User: The target is a DUF6957 domain-containing protein from Pseudomonas: MNLAGLVELLSGGERLPGCELAHSDAVALVGFYFPGRAYCLVADWTVVDIAVSPRQLKAVVRRGVTPTLVNALCVIHDSKGRFPRGHWVRTSLGVSFTHDCLFETKNTVYVLMGPGRRVRTDLDVAQSLY

The starting minibinder is: QRLSLEEQLRLLEQDGGGHSEAIARLRRIIRYQREAAAEAAAAGIEVTEEEIRAYGPYPDDPAAMANNIELRREFRELRELQ

Co-folded model of the target and the binder:
Amino acid sequence: MNLAGLVELLSGGERLPGCELAHSDAVALVGFYFPGRAYCLVADWTVVDIAVSPRQLKAVVRRGVTPTLVNALCVIHDSKGRFPRGHWVRTSLGVSFTHDCLFETKNTVYVLMGPGRRVRTDLDVAQSLY
Amino acid sequence: QRLSLEEQLRLLEQDGGGHSEAIARLRRIIRYQREAAAEAAAAGIEVTEEEIRAYGPYPDDPAAMANNIELRREFRELRELQ
């Protein structure tokens, strides 16, 4: 067990402000940059960067994603009603991360509301928690 | 071989290193999983901790399940290239 890595994933990393807009303005923001896309406002979020080798990086980039996921402990609002309010969500690997709060996956654009964290972690540590 | 979340919590609590925020966050994650298991049990559905981790704390939530299935596929692919 990599206990230090687990502590870092659970509570460490860089503190980030996320989206500071009111919820209606955040919906307008995501609708402007990703028109027609399903979106999900989340709170209590962590952006997790998985440390990868050059071979691993090439493989994920070839599939159109990055070695980054989001774990969020509170869904505020899902545009399609897929993620009920108050549930947590764990994303697939992201396609893009823009405007400091718009985390795009292949199926959803997650809007990271309010303060959160960004953590770099090893694959084994991420798998121990997720 | 992967430790359960409760075993991970016990290790953090025993370490004595002042990991109060990590402990609090892990306790929240464990509580959410227990609530999801209780919801499943009330609906007549039994789930293991591993199934909850694989499909999320809300196993009747198809979008959360799809995310977790895809993420586990992505993790497997990364591991195969280590």

All structures and binding effects here are computed, not measured. What does Leu5Tyr do in the binder's first helix?

Expert: It comes out ahead in the prediction and becomes the incumbent. Leucine rests against target Leu129; tyrosine keeps that contact and adds a hydrogen bond to the same residue's backbone, which plausibly explains the gain.

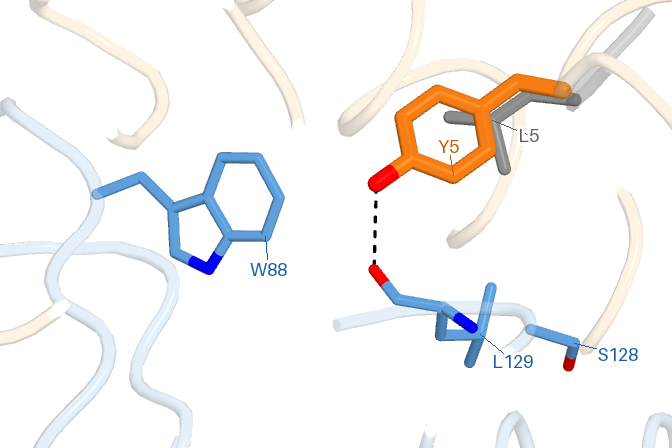
Leu5Tyr near target Trp88, Ser128 and Leu129, with the old side chain gray, the new one orange and target residues blue. In every panel, a dashed line is a polar contact in that particular model; the discussion ignores those that don't recur across predictions.

User: What about Arg79Gln in helix 4?

Expert: It is predicted to be neutral, so the incumbent stays. Glutamine still hydrogen-bonds to target Gln127 but gives up arginine's contact with Leu123 and salt bridge to Asp124, suggesting that both are dispensable.

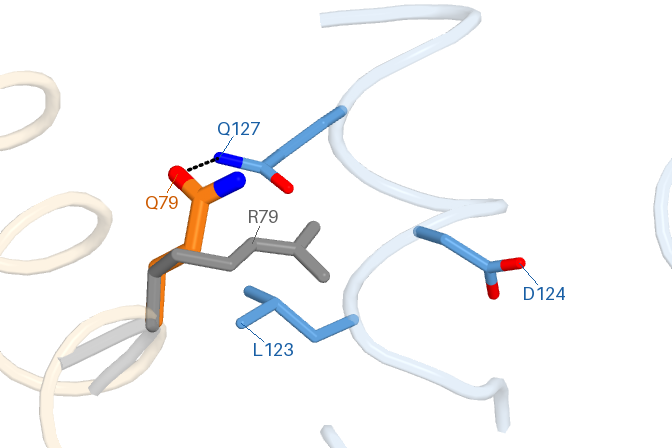
Arg79Gln beside target Leu123, Asp124 and Gln127.

User: And Glu74Asp, in the same helix?

Expert: The prediction is about level, and glutamate is retained. The shorter acid still touches target Leu93 but trades a hydrogen bond with its backbone for a salt bridge with target Arg63, perhaps an even exchange.

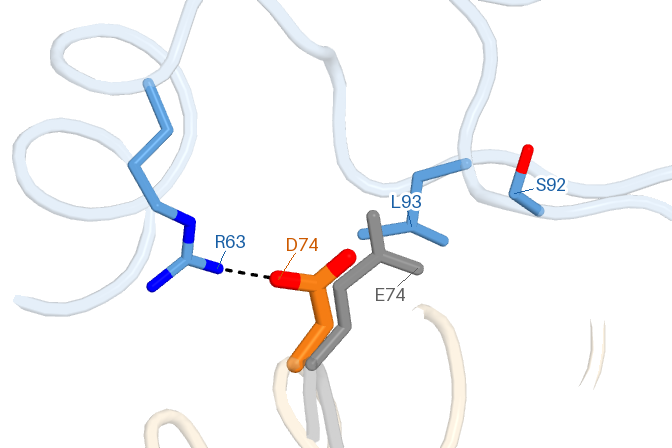
Glu74Asp with target Arg63, Ser92 and Leu93.

User: How does Ala22Phe in helix 2 fare?

Expert: It comes out far behind in the prediction and is dropped. Alanine sits against target Val7 and Leu10, whereas phenylalanine meets Leu10 and Ser11. Binder Tyr5 also loses its hold on target Leu129, so the ring may be too bulky to fit without disturbing helix 1.

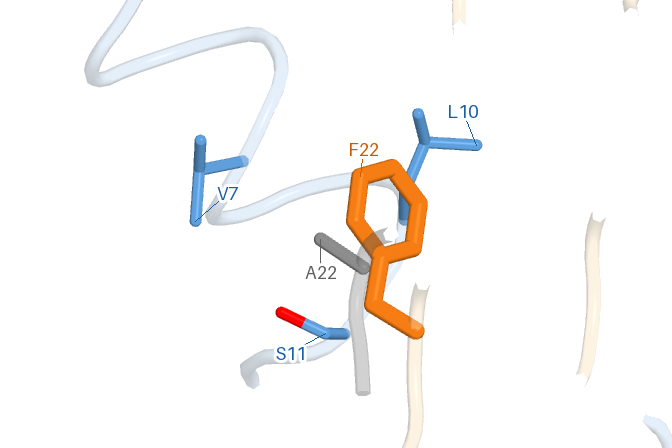
Ala22Phe beside target Val7, Leu10 and Ser11.

User: What happens with Gln8Asn in helix 1?

Expert: This substitution is predicted to be neutral and is not kept. Glutamine touches target Met1 and Leu6 and hydrogen-bonds to the backbone of Ser128. The shorter asparagine retains only Leu6, so the other contacts appear optional.

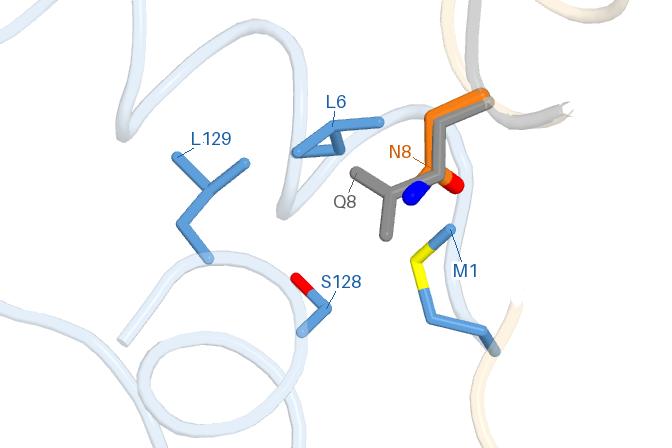
Gln8Asn with target Met1, Leu6, Ser128 and Leu129.

User: And Glu21Asp in helix 2?

Expert: It comes out about even, leaving the incumbent in place. Glutamate lies against target Ser11 and pairs with Arg15, while aspartate only grazes Ser11. That salt bridge seems to add little, as is common when water competes for the charges.

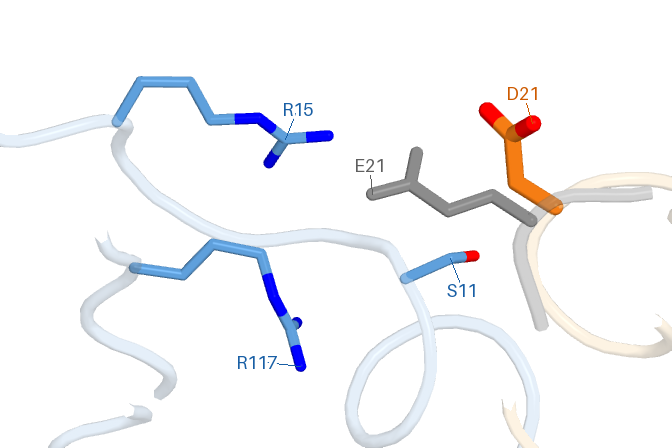
Glu21Asp near target Ser11, Arg15 and Arg117.

User: What does Asn67Thr do in helix 4?

Expert: The predicted effect is neutral, and it is not adopted. Threonine preserves the contact with target Thr91 and the hydrogen bond to Asn107. Asparagine's bonds to target Tyr110 and the Arg90 backbone disappear at no evident cost.

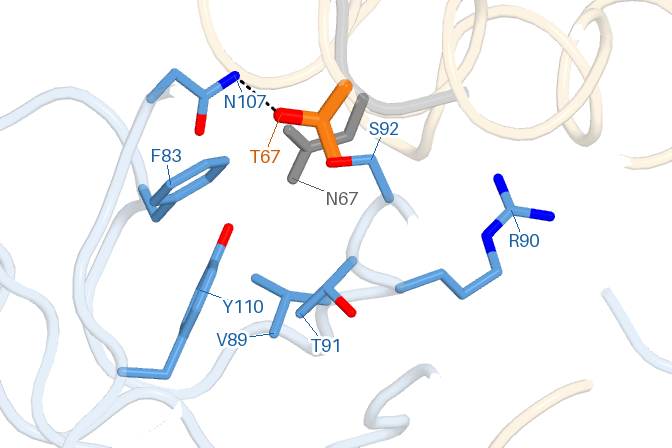
Asn67Thr among target Arg90, Thr91, Asn107 and Tyr110.

User: How about Leu12Trp in helix 1?

Expert: It is predicted to be strongly deleterious, so leucine stays. Leucine touches target Leu3, and tryptophan reaches Leu6 and Leu10 as well, while binder Asp15 loses contact with target Leu3. The large ring may distort the fit despite touching more of the target.

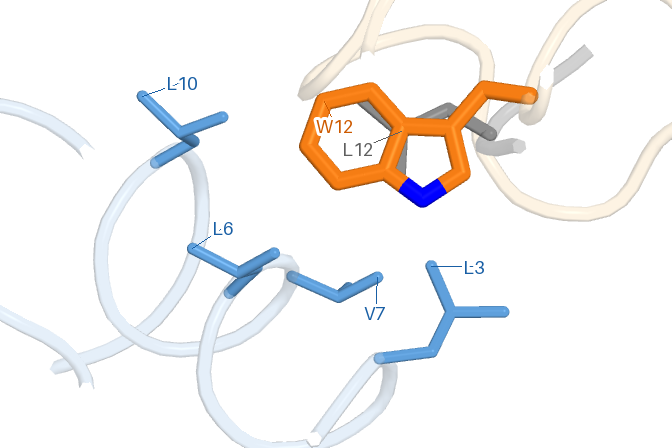
Leu12Trp with target Leu3, Leu6, Val7 and Leu10.

User: And Leu12Tyr?

Expert: This design also falls far behind in the prediction and is discarded. Tyrosine loses target Leu3 and finds no stable partner, and binder Gln8 and His19 part from target Leu6 and Val7, respectively. Together, the two substitutions suggest that this site accommodates aromatic rings poorly.

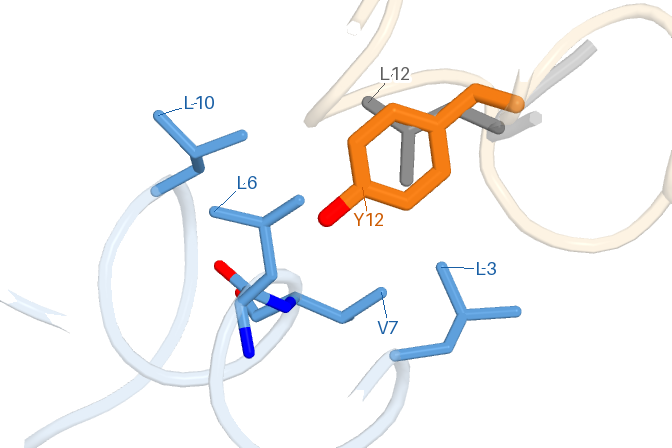
Leu12Tyr with target Leu3, Leu6, Val7 and Leu10.

User: What does Ala22Val do in helix 2?

Expert: It is predicted to be strongly deleterious, and alanine remains. Valine touches the same target residues, Val7 and Leu10, so the contacts do not explain the loss. Taken with phenylalanine, it suggests there is room for only a very small side chain.

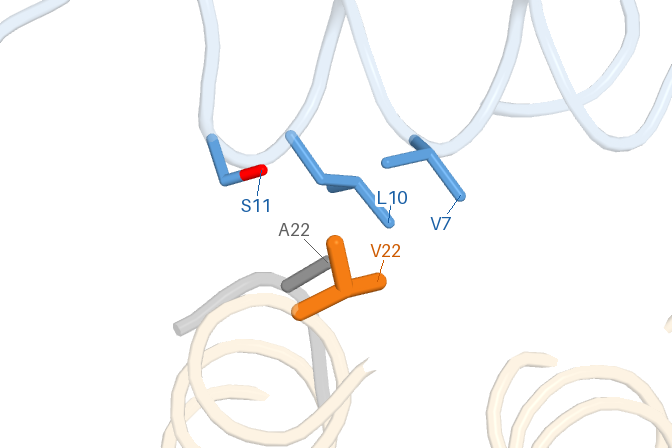
Ala22Val beside target Val7, Leu10 and Ser11.

User: What about Asn67Pro in helix 4?

Expert: It is predicted to be beneficial and joins Tyr5 in the incumbent. Proline gives up asparagine's hydrogen bonds to the target, keeps the Thr91 contact and adds one with Phe83. Its nonpolar ring may suit that aromatic neighbor, and its rigidity may be tolerated this early in the helix.

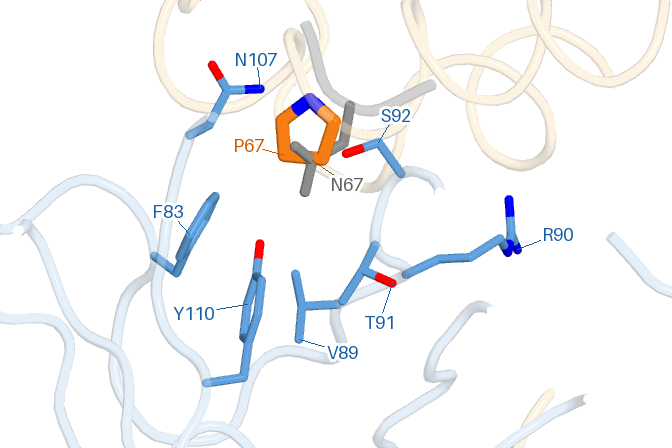
Asn67Pro among target Phe83, Arg90, Thr91, Asn107 and Tyr110.

User: How does Arg53Glu in helix 3 compare?

Expert: It comes out behind in the prediction and is not kept. The binder backbone still bonds to target Arg90, but arginine's hydrogen bond to the target Ser128 backbone is lost, and glutamate cannot donate a replacement. Binder Asn68 also loses its bond to target Arg90; either loss could contribute.

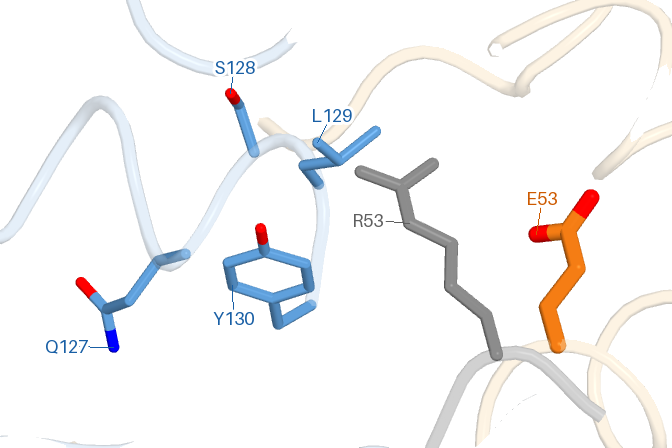
Arg53Glu near target Gln127, Ser128, Leu129 and Tyr130.

User: And Gln8Val in helix 1?

Expert: This one is predicted to be deleterious, so glutamine stays. Valine retains target Leu6 and loses Met1 and Ser128. Asparagine does the same without penalty, so those contacts are not a sufficient explanation; the position may prefer a polar group.

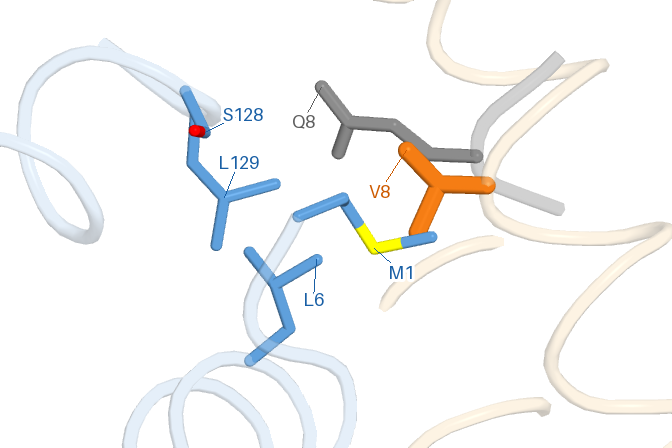
Gln8Val with target Met1, Leu6, Ser128 and Leu129.

User: What happens with Tyr32Leu in helix 2?

Expert: The design comes out ahead in the prediction, and the incumbent now carries Leu32 alongside Tyr5 and Pro67. Both side chains lie against target Leu73 and Trp88, while binder Pro57 gains contact with target His87. Leucine may fit this hydrophobic patch more comfortably, though its unchanged partners leave the reason uncertain.

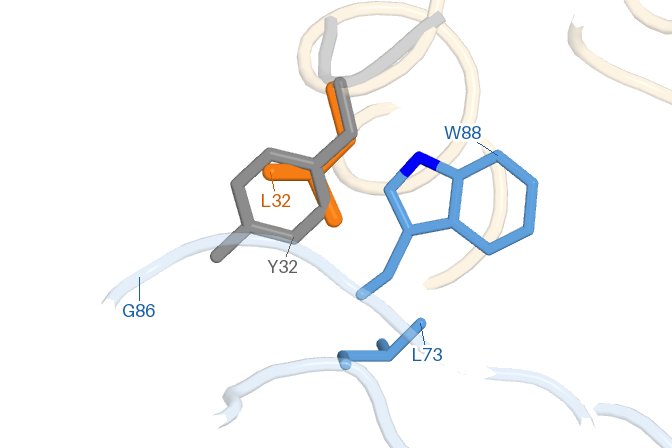
Tyr32Leu beside target Leu73, Gly86 and Trp88.

User: What about Leu78Gly in helix 4?

Expert: It lands far behind in the prediction and is rejected. Leucine nestles against target Gln56, Val60 and Leu123, whereas glycine only brushes Arg55, Gln56 and Ala59. The binder shifts on the target, and its Arg53 loses its hydrogen bonds there. Glycine probably removes a hydrophobic anchor and may also loosen the helix.

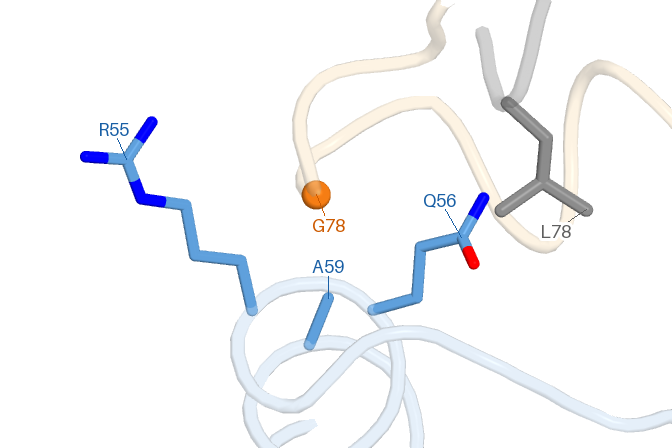
Leu78Gly near target Arg55, Gln56 and Ala59, with the old binder superimposed on the new pose.

User: What does Pro67Asn, restoring the starting residue, do?

Expert: It is predicted to be deleterious, so proline is retained. Asparagine recovers its hydrogen bonds to target Arg90, Asn107 and Tyr110 but lacks the Phe83 contact. Proline's advantage therefore holds with binder Leu32 present too.

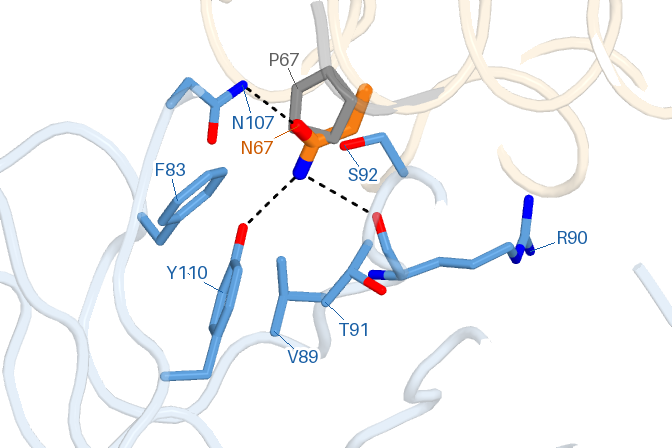
Pro67Asn among target Phe83, Arg90, Thr91, Asn107 and Tyr110.

User: And Gln8Thr in helix 1?

Expert: The prediction is about level, and the incumbent stands. Of glutamine's target partners, threonine keeps only Leu6. It is branched like valine but carries a hydroxyl, which supports a preference for polarity, although the two are compared with different incumbents.

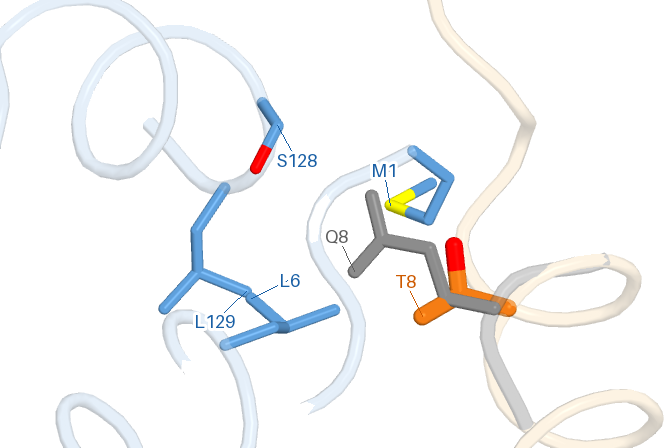
Gln8Thr with target Met1, Leu6, Ser128 and Leu129.

User: How does Arg53Glu fare now that the binder carries Leu32?

Expert: It comes out far behind in this prediction, and arginine stays. Again the hydrogen bond to the target Ser128 backbone disappears, as does the one from binder Asn68 to target Arg90. Binder Phe75 also parts from target Ile50, so the charge reversal may unsettle helix 4 as well.

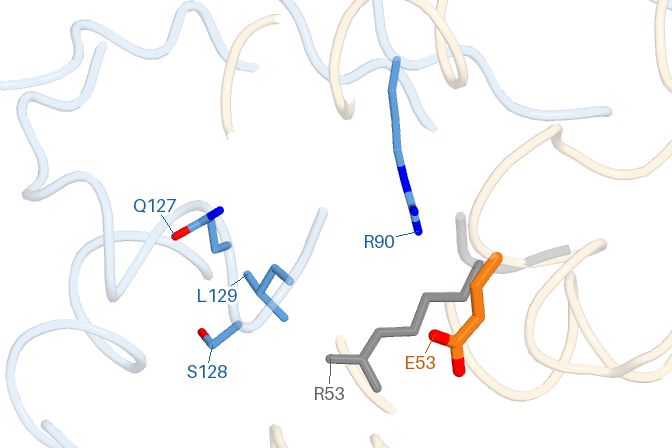
Arg53Glu near target Arg90, Gln127, Ser128 and Leu129.

User: What about Pro67Asp in helix 4?

Expert: It is predicted to be neutral, leaving proline in place. Aspartate loses target Phe83 but touches Thr91 and Ser92 and hydrogen-bonds to Ser92, Asn107 and Tyr110. This polar network, unlike asparagine's, appears to make up for the missing ring.

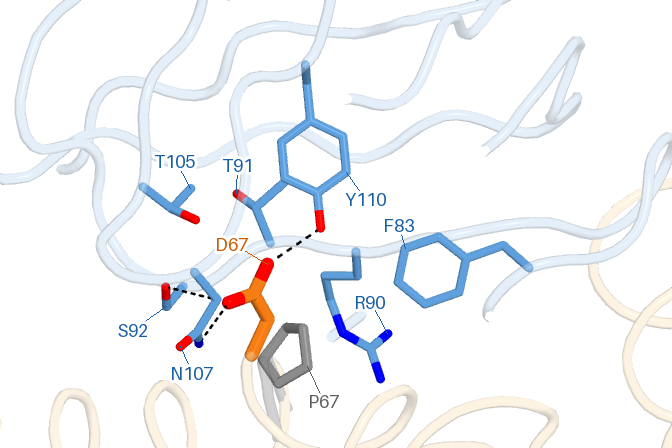
Pro67Asp among target Phe83, Thr91, Ser92, Asn107 and Tyr110.

User: Which design is best overall?

Expert: Leu5Tyr/Tyr32Leu/Asn67Pro, which comes out far ahead of the starting binder in the prediction and has a confidently modelled interface. Its sequence is: QRLSYEEQLRLLEQDGGGHSEAIARLRRIIRLQREAAAEAAAAGIEVTEEEIRAYGPYPDDPAAMAPNIELRREFRELRELQ

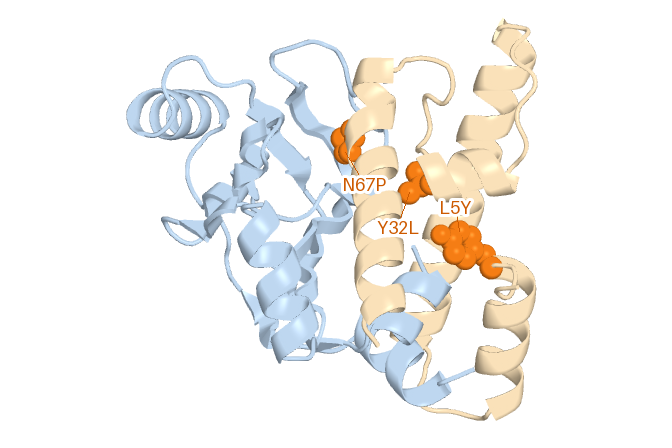
The final complex, with the target pale blue, the binder pale orange and the side chains that differ from the start as orange spheres.

User: What does this target want from a binder?

Expert: The predictions favor nonpolar side chains of closely matched size. Against the target's first helix, that means binder Leu12 rather than tryptophan or tyrosine, and Ala22, where even valine seems too large. Binder Leu32 suits target Leu73 and Trp88, and binder Leu78 appears to anchor helix 4 on target Val60 and Leu123, where glycine is very costly. Binder Leu71 and Phe75 also make broad modelled contact, but no substitution tests them.

The favored polar contacts reach the backbone near the target's C-terminus, from binder Tyr5 to target Leu129 and from binder Arg53 to target Ser128; glutamate at binder position 53 is best avoided. Binder position 67 favors proline over asparagine, with aspartate comparable to proline, and position 8 accepts glutamine, asparagine or threonine but disfavors valine. Binder positions 21, 74 and 79 tolerate the shorter polar residues tried, suggesting that predicted binding depends more on fit at the hydrophobic patches than on those positions' salt bridges.